Mutating a minibinder against FliW

The target is the flagellar assembly factor FliW from Bacillota.

Target sequence: MFVDKGEVGKVQLETRFGTIAVEEDQIINFPRGILGFGDYHRYVLVERENSSFCLLQSVDEPGLSFVVIMPELVRADYEVELSDEEIELLQIGSPEDGRVFGIVTIPENVAEMTVNLQAPVVINTKDKLGAQLIISGDKYHTKHNVLAEMHKNAYLLQQKSKEQQSAEEVPESV

Starting binder sequence: NSTMEMEIIELPGGRKIARFTYTDDNGETYILDLPYDVEITDEQRAIAESTYRYSKKNPGFLVFLAEYVRNR

A model of the two together, with the target as the first chain:
């Protein structure tokens, strides 16, 4: 057994996938917390190779974590416009400093998992600040079916490819 | 060395699932089950098949979900 307190500057986190050691500079501060969990401010984004999912793990409460996904997987043109107040809160100096995530809910039937695109989590990766924001308007909702939206995007891309192929080929007798 | 497979399995009562099985280069196996029965629309079956195609190219997607289910 490796002694988990033997490394200077590292924090041991218990997660649903096991215990991990993280550097203190990986801790992301959420000054306002996450909706419904405003008393919890310190999180680590646990990333896995070649996965669209991440785990946003509370440093202070082992039982508190959020499954998050890159929203572009569900809506390829997803963008978040930040207000001046939100830019100041997150101290975002350039677009590449901000990463956007949607919180995923995974029920007993995994096929029904949804992502909240109305209240994204935005993380300044440089300064280690995060916030959950609320997008106004009707375009995005709190429950988008992940698998259905991914299928719809793949279907739309397939239809676009067929239209381009047909326009480039010899006439309709094909 | 890694493999990704989908199998349609008939359950008691006539219901069906699509079982995705990923075996990584270390021999670790990850399993995810999605509904695939006749009570689901043709679109929902196509969703399961699209999920398989995506997972085949992006096995980390399936690995995460399988581990999530295993540890819930």
């Amino acid at each position: 057994m490796f002694v988990d307190k033997g490394e200077v500057g590292k924090v041991q986190l218990e997660t649903r996938f096991g215990t991990i050691a993280v550097e203190e500079d990986q801790i992301i501060n959420f000054p306002r917390g996450i909706l419904g969990f405003g008393d919890y401010h310190r999180y680590v984004l646990v990333e896995r190779e070649n996965s669209s999912f991440c785990l946003l793990q509370s440093v202070d409460e082992p039982g508190l974590s959020f499954v998050v996904i890159m929203p572009e997987l569900v809506r390829a043109d997803y963008e978040v416009e930040l207000s001046d107040e939100e830019i100041e809160l997150l101290q975002i100096g350039s677009p590449e400093d901000g990463r956007v995530f949607g919180i995923v809910t995974i029920p007993e039937n995994v096929a029904e998992m949804t992502v909240n695109l109305q209240a994204p989590v935005v993380i300044n990766t440089k300064d280690k600040l995060g916030a959950q924001l609320i997008i106004s308007g009707d375009k995005y909702h709190t429950k988008h079916n992940v698998l259905a939206e991914m299928h719809k995007n793949a279907y739309l891309l397939q239809q676009k490819s067929k239209e381009q192929q047909s326009a480039e080929e010899v006439p309709e007798s094909v | 060395n890694s493999t990704m497979e989908m199998e349609i399995i008939e359950l008691p009562g006539g219901r069906k699932i699509a079982r995705f099985t990923y075996t990584d280069d270390n021999g670790e196996t990850y399993i995810l089950d999605l509904p695939y029965d006749v009570e689901i629309t043709d679109e929902q079956r196509a969703i399961a098949e699209s999920t398989y195609r995506y997972s085949k190219k992006n096995p980390g997607f399936l690995v995460f979900l399988a581990e999530y289910v295993r540890n819930r």

All structures and outcomes here are computed predictions, unconfirmed by experiment.

1. In which direction does Leu65Val, in the binder's second helix, push binding? Nowhere much, the prediction says. Leu65 rests against the target's Phe53, Val110 and Met113. The shorter valine loses Met113, which binder Phe61 picks up, and binder Arg72 loses its hydrogen bond to the backbone of target Glu108. The starting binder remains the baseline, the best design so far and the one on which each mutation is made.

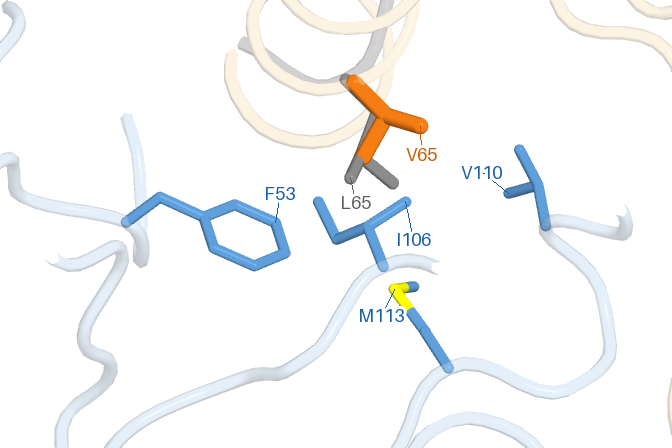
Leu65Val beside target Phe53, Ile106, Val110 and Met113, with the old side chain gray, the new one orange and target residues blue. Each close-up shows one of several predicted models, with close polar atoms joined by dashes; the description keeps to bonds found in a majority of the models.

2. If Leu65Ile were the only difference from the baseline, would binding remain the same? Yes, it is predicted to stay about level. Isoleucine branches closer to the backbone than leucine but is equally large and similarly hydrophobic, and it keeps the contacts with target Phe53, Val110 and Met113. The baseline retains leucine.

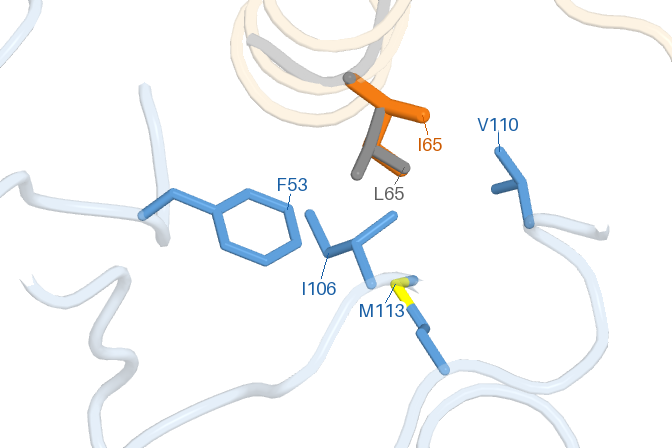
Leu65Ile beside target Phe53, Ile106, Val110 and Met113.

3. Could you tell me whether Leu65Met is likely to hurt the interaction? Yes, predicted binding weakens, so leucine stays. Methionine meets the same target residues, Phe53, Val110 and Met113, so the contacts do not explain the loss. Its flexible, unbranched chain may fit this patch less snugly than a branched one.

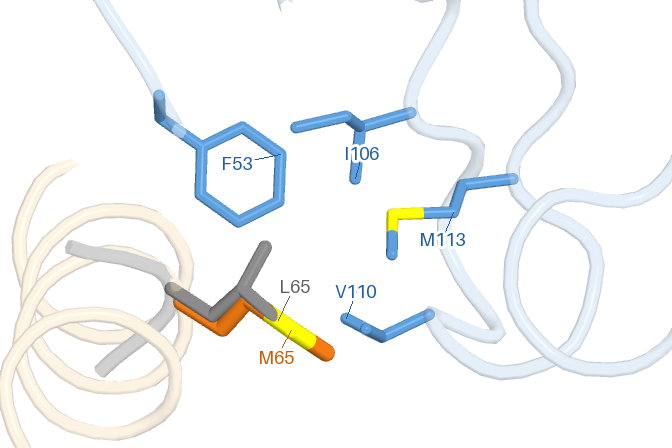
Leu65Met with target Phe53, Ile106, Val110 and Met113.

4. Weaker or stronger: the binder with Glu67Asp in its second helix? Neither, by prediction. Glu67 lies against target Phe17 and forms a salt bridge with target Arg48. Aspartate carries the same negative charge on a shorter arm and preserves both interactions, suggesting some latitude in length. The baseline keeps glutamate.

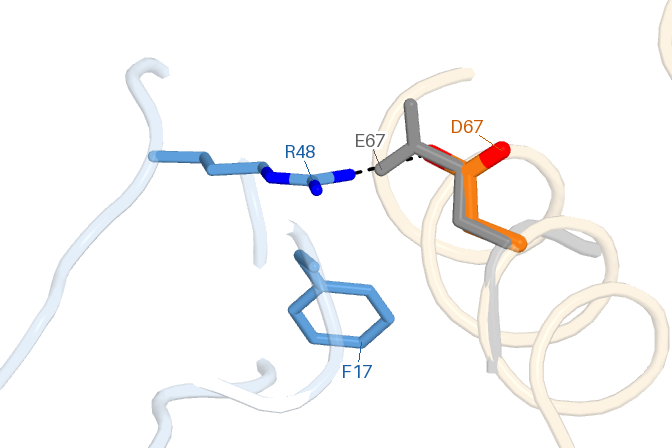
Glu67Asp beside target Phe17 and Arg48.

5. Which way does Tyr68Gly, in the second helix, move binding? Sharply downward in the prediction. Tyr68 spreads across the target's Arg16, Phe17, Val67 and Ile106, whereas the glycine design cannot be placed reliably on the target. Glycine removes the whole ring and tends to loosen helices, and either effect could be responsible. Tyrosine is retained.

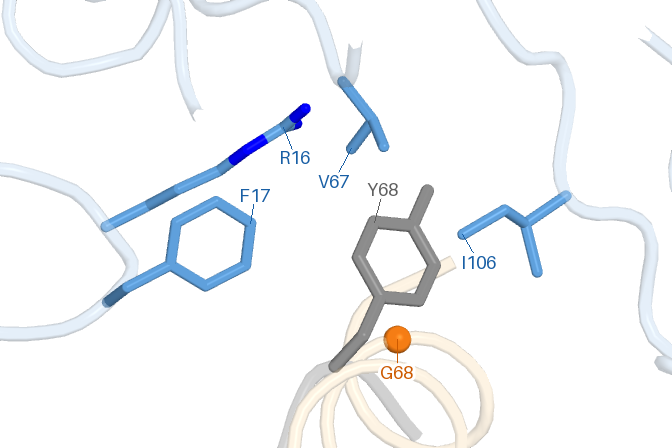
Tyr68Gly with target Arg16, Phe17, Val67 and Ile106.

6. With Phe61Arg as the only change, would binding stay the same? No, it is predicted to fall steeply, and the mutation is dropped. Phe61, early in the second helix, sits among the target's Phe53, Leu73, Leu147 and Met150. With arginine, no dependable arrangement of the complex emerges. Burying a positive charge among these nonpolar side chains is probably costly, as is losing the ring.

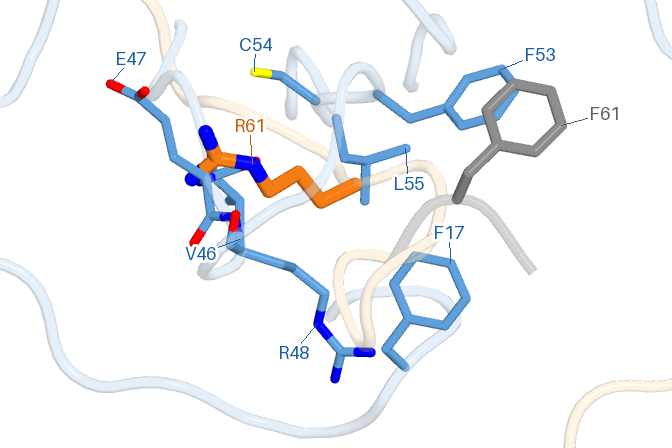
Phe61Arg laid onto the baseline's pose, with target residues including Phe17, Arg48, Phe53 and Leu55.

7. May I ask whether Phe64Pro is likely to harm binding? Yes, the predicted harm is large. From the second helix, Phe64 contacts the target's Phe17, Phe53 and Val67, while the proline design has no clear placement. Proline lacks both the aromatic ring and the backbone hydrogen that a helix needs for its hydrogen bonds, so it may damage packing and fold together. Phenylalanine stays.

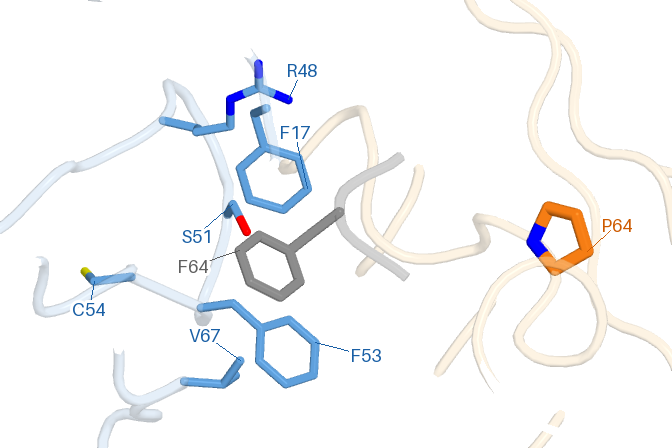
Phe64Pro laid onto the baseline's pose, with target residues including Phe17, Phe53 and Val67.

8. Is the binder with Leu65Glu weaker or stronger? Much weaker, as computed, so it is set aside. Leucine's contacts with target Phe53, Val110 and Met113 give way to a complex too uncertain to interpret. A carboxylate needs water or polar partners, which these nonpolar side chains presumably cannot replace.

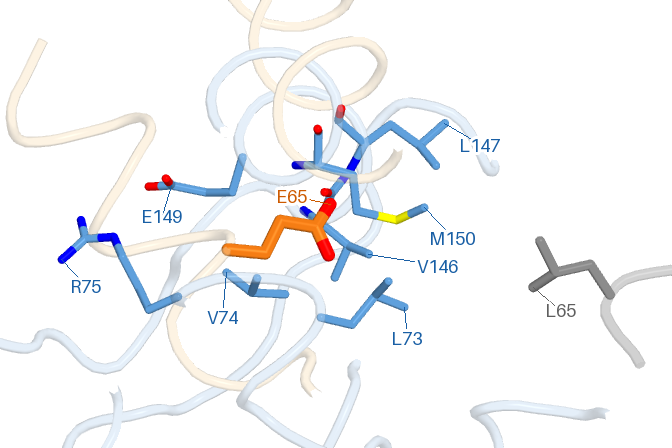
Leu65Glu laid onto the baseline's pose, with target residues including Leu73, Leu147 and Met150.

9. In which direction does Ala46Gln, in the first helix, push binding? Upward, according to the prediction. Alanine only grazes target His151, while the longer glutamine reaches it with a hydrogen bond. An amide is a natural partner for histidine's ring nitrogens, and the added bond plausibly explains the gain. This design becomes the baseline.

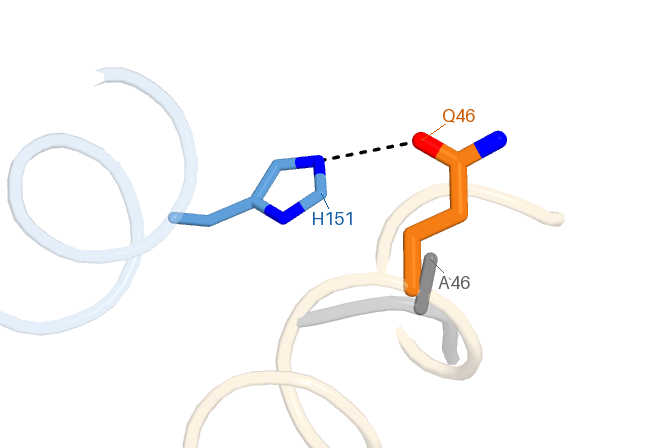
Ala46Gln beside target His151.

10. If Tyr54Phe were the only difference from the baseline, would binding hold steady? No, it is predicted to decrease, and the mutation is not kept. Tyr54, in the first helix, touches target Leu73 and Met150 and hydrogen-bonds to target Ser52. Phenylalanine keeps the nonpolar contacts but lacks the hydroxyl for that bond, and the backbone of binder Gly60 also loses its hydrogen bond to target Ser51. A looser hold on this target loop is the likely cause.

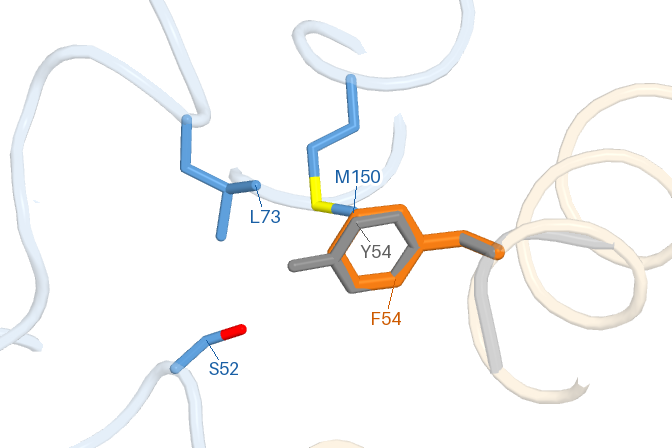
Tyr54Phe with target Ser52, Leu73 and Met150.

11. Could you say whether Tyr54Leu is likely to hurt the interaction? No, it is predicted to help, and it joins the baseline. Leucine keeps target Met150 but gives up target Leu73 and Ser52, and binder Asn58 now hydrogen-bonds to that serine. In the binder's third strand, Leu34 trades target Leu147 for Val110, and Pro35 trades target Ala111 for Asn109. Binder Gln46 loses its bond to target His151. The smaller side chain may let the binder settle differently, with a replacement bond to Ser52 that the phenylalanine design lacks, though no single contact clearly accounts for the gain.

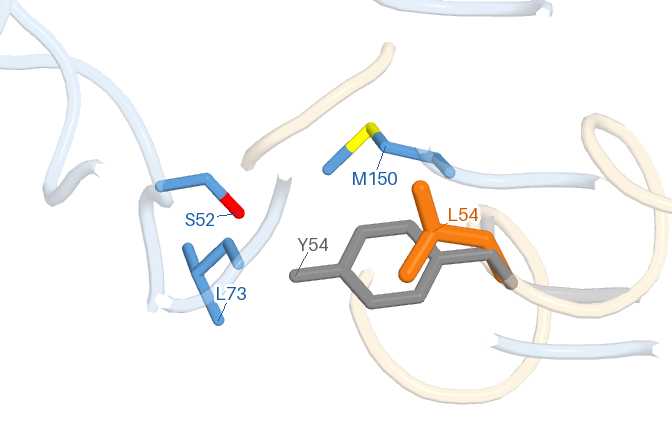
Tyr54Leu with target Ser52, Leu73 and Met150.

12. Weaker or stronger: the binder with Val69Leu, late in the second helix? Far weaker in the prediction, so valine stays. Valine just brushes target Val110, and leucine makes fuller contact. Binder Leu34 and Pro35 switch back from target Val110 and Asn109 to Leu147 and Ala111, while binder Tyr68 gains a backbone hydrogen bond with target Arg16. The extra bulk may nudge the target loop away from the binder's strand, but the contacts do not readily explain so large a loss.

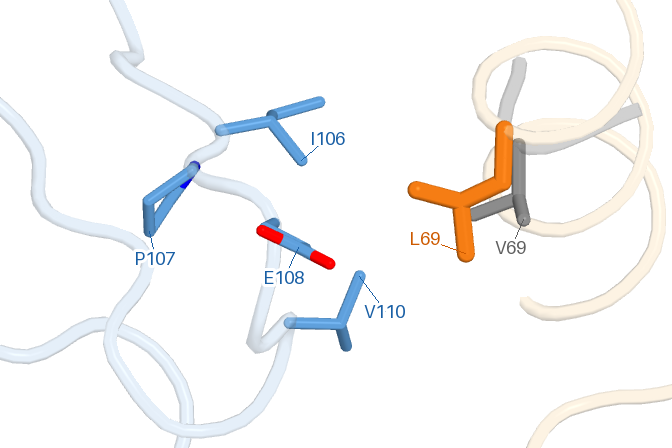
Val69Leu beside target Ile106, Pro107, Glu108 and Val110.

13. Which way does Gly60Ser, at the start of the second helix, move binding? Neither way; predicted binding stays about where it is. In the current baseline, glycine only skims the target's Asn50 and Ser51. Serine hydrogen-bonds to the backbone of the former and leans on the latter. The new bond may merely replace one with water, and the baseline keeps glycine.

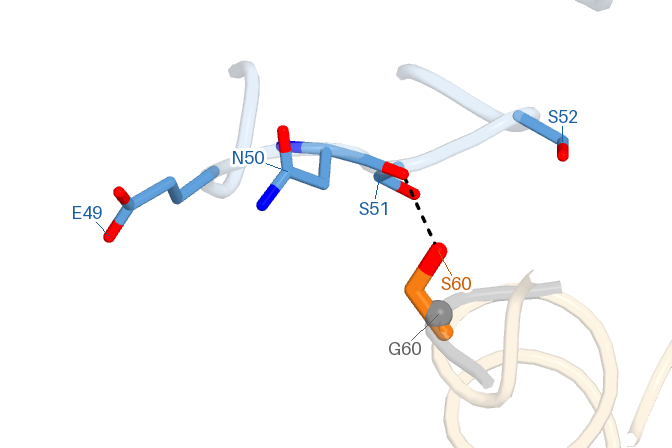
Gly60Ser beside target Glu49, Asn50, Ser51 and Ser52.

14. With Arg53Lys as the only change, would binding remain the same? Yes, it is expected to be much the same. Neither side chain makes a lasting contact with the target from this first-helix position, and both are positive, so the interface probably changes little. Arginine remains.

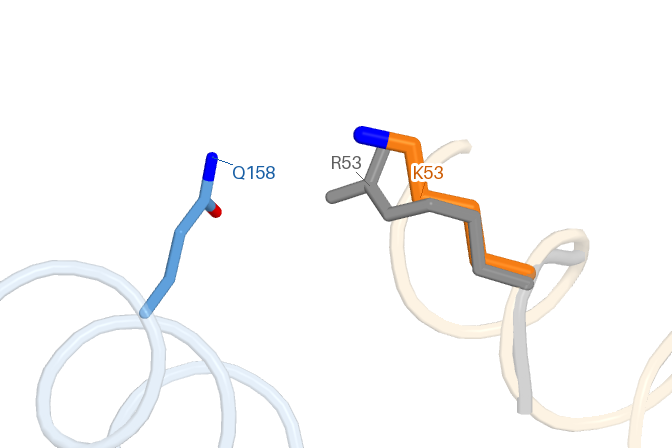
Arg53Lys shown with target Gln158.

15. Would you let me know whether Ile47Ala is likely to hurt binding? Yes, the predicted loss is severe, and isoleucine is kept. From the first helix, Ile47 fits against Leu147, Ala148 and His151 on a target helix, while alanine reaches only Leu147. Binder Gln46 now rests against target His151 in place of binder Ser50, which gains contact with target Leu147 and a hydrogen bond to its backbone. These adjustments apparently cannot make up for the missing hydrophobic bulk.

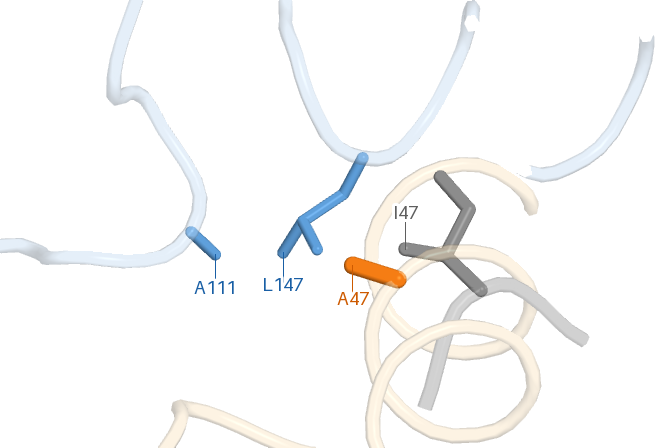
Ile47Ala with target Ala111 and Leu147, the old binder laid onto the new pose.

16. Is the binder with Pro35Lys, in its third strand, weaker or stronger? Stronger, as modelled, and it becomes the baseline. Proline simply touches target Asn109. Lysine keeps that contact and adds a backbone hydrogen bond to it, along with a salt bridge to target Glu108, while binder Leu34 regains target Leu147. Both the complementary charge and a backbone freed from proline's ring may contribute.

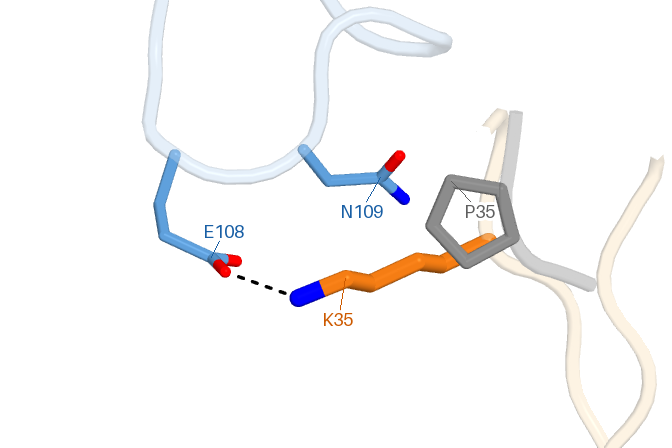
Pro35Lys beside target Glu108 and Asn109.

17. In which direction does Leu65Asn push binding? Steeply downward, by prediction, so the baseline stands. Leucine nestles against target Phe53, Val110 and Met113, but the asparagine design finds no trustworthy position on the target. Asparagine is uncharged and close to leucine in size, which suggests that polarity is poorly tolerated here even without glutamate's charge.

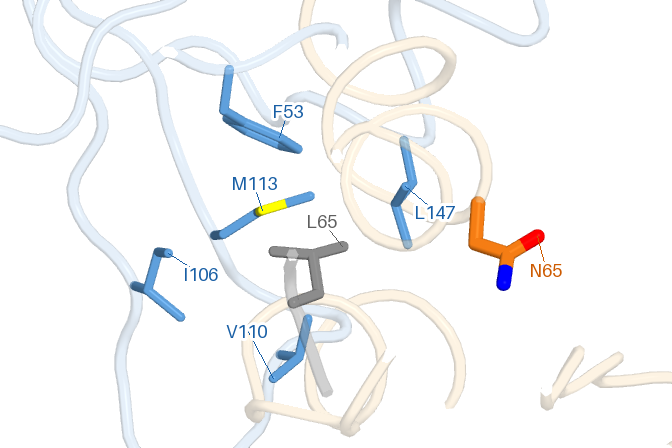
Leu65Asn laid onto the baseline's pose, with target Phe53, Ile106, Val110, Met113 and Leu147.

The best design carries Ala46Gln, Tyr54Leu and Pro35Lys. It is predicted to bind far better than the starting binder, with a confidently modelled interface.

Final binder sequence: NSTMEMEIIELPGGRKIARFTYTDDNGETYILDLKYDVEITDEQRQIAESTYRLSKKNPGFLVFLAEYVRNR

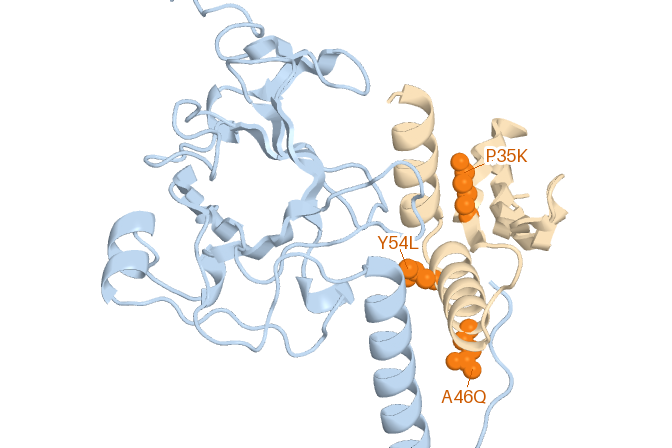
The whole final complex, with the target pale blue, the binder pale orange and the side chains that differ from the start as orange spheres.

What does FliW want from a binder? The predictions favor a hydrophobic center. On the binder's second helix, aromatic Phe61, Phe64 and Tyr68 cover a target surface that includes Phe17, Phe53, Val67 and Met150, although only drastic replacements test those rings. Binder position 65 suits a branched, nonpolar side chain: leucine, isoleucine or valine. On the first helix, the predictions favor hydrophobic bulk at 47, against target Leu147, Ala148 and His151, and leucine over tyrosine or phenylalanine at 54.

Around this center they favor matched polar partners, namely binder Lys35 for target Glu108 and Asn109, and a hydrogen bond to target Ser52, supplied here by binder Asn58. Either acidic residue at binder position 67 pairs with target Arg48. Gln46 helps the binder when introduced, though its hydrogen bond is absent from the final interface.

The predictions argue against arginine at binder position 61, proline at 64, glycine at 68, alanine at 47, leucine in place of valine at 69, and polar residues or, less severely, methionine at 65. As the mutations at 60 and 69 show, an added contact does not by itself improve predicted binding.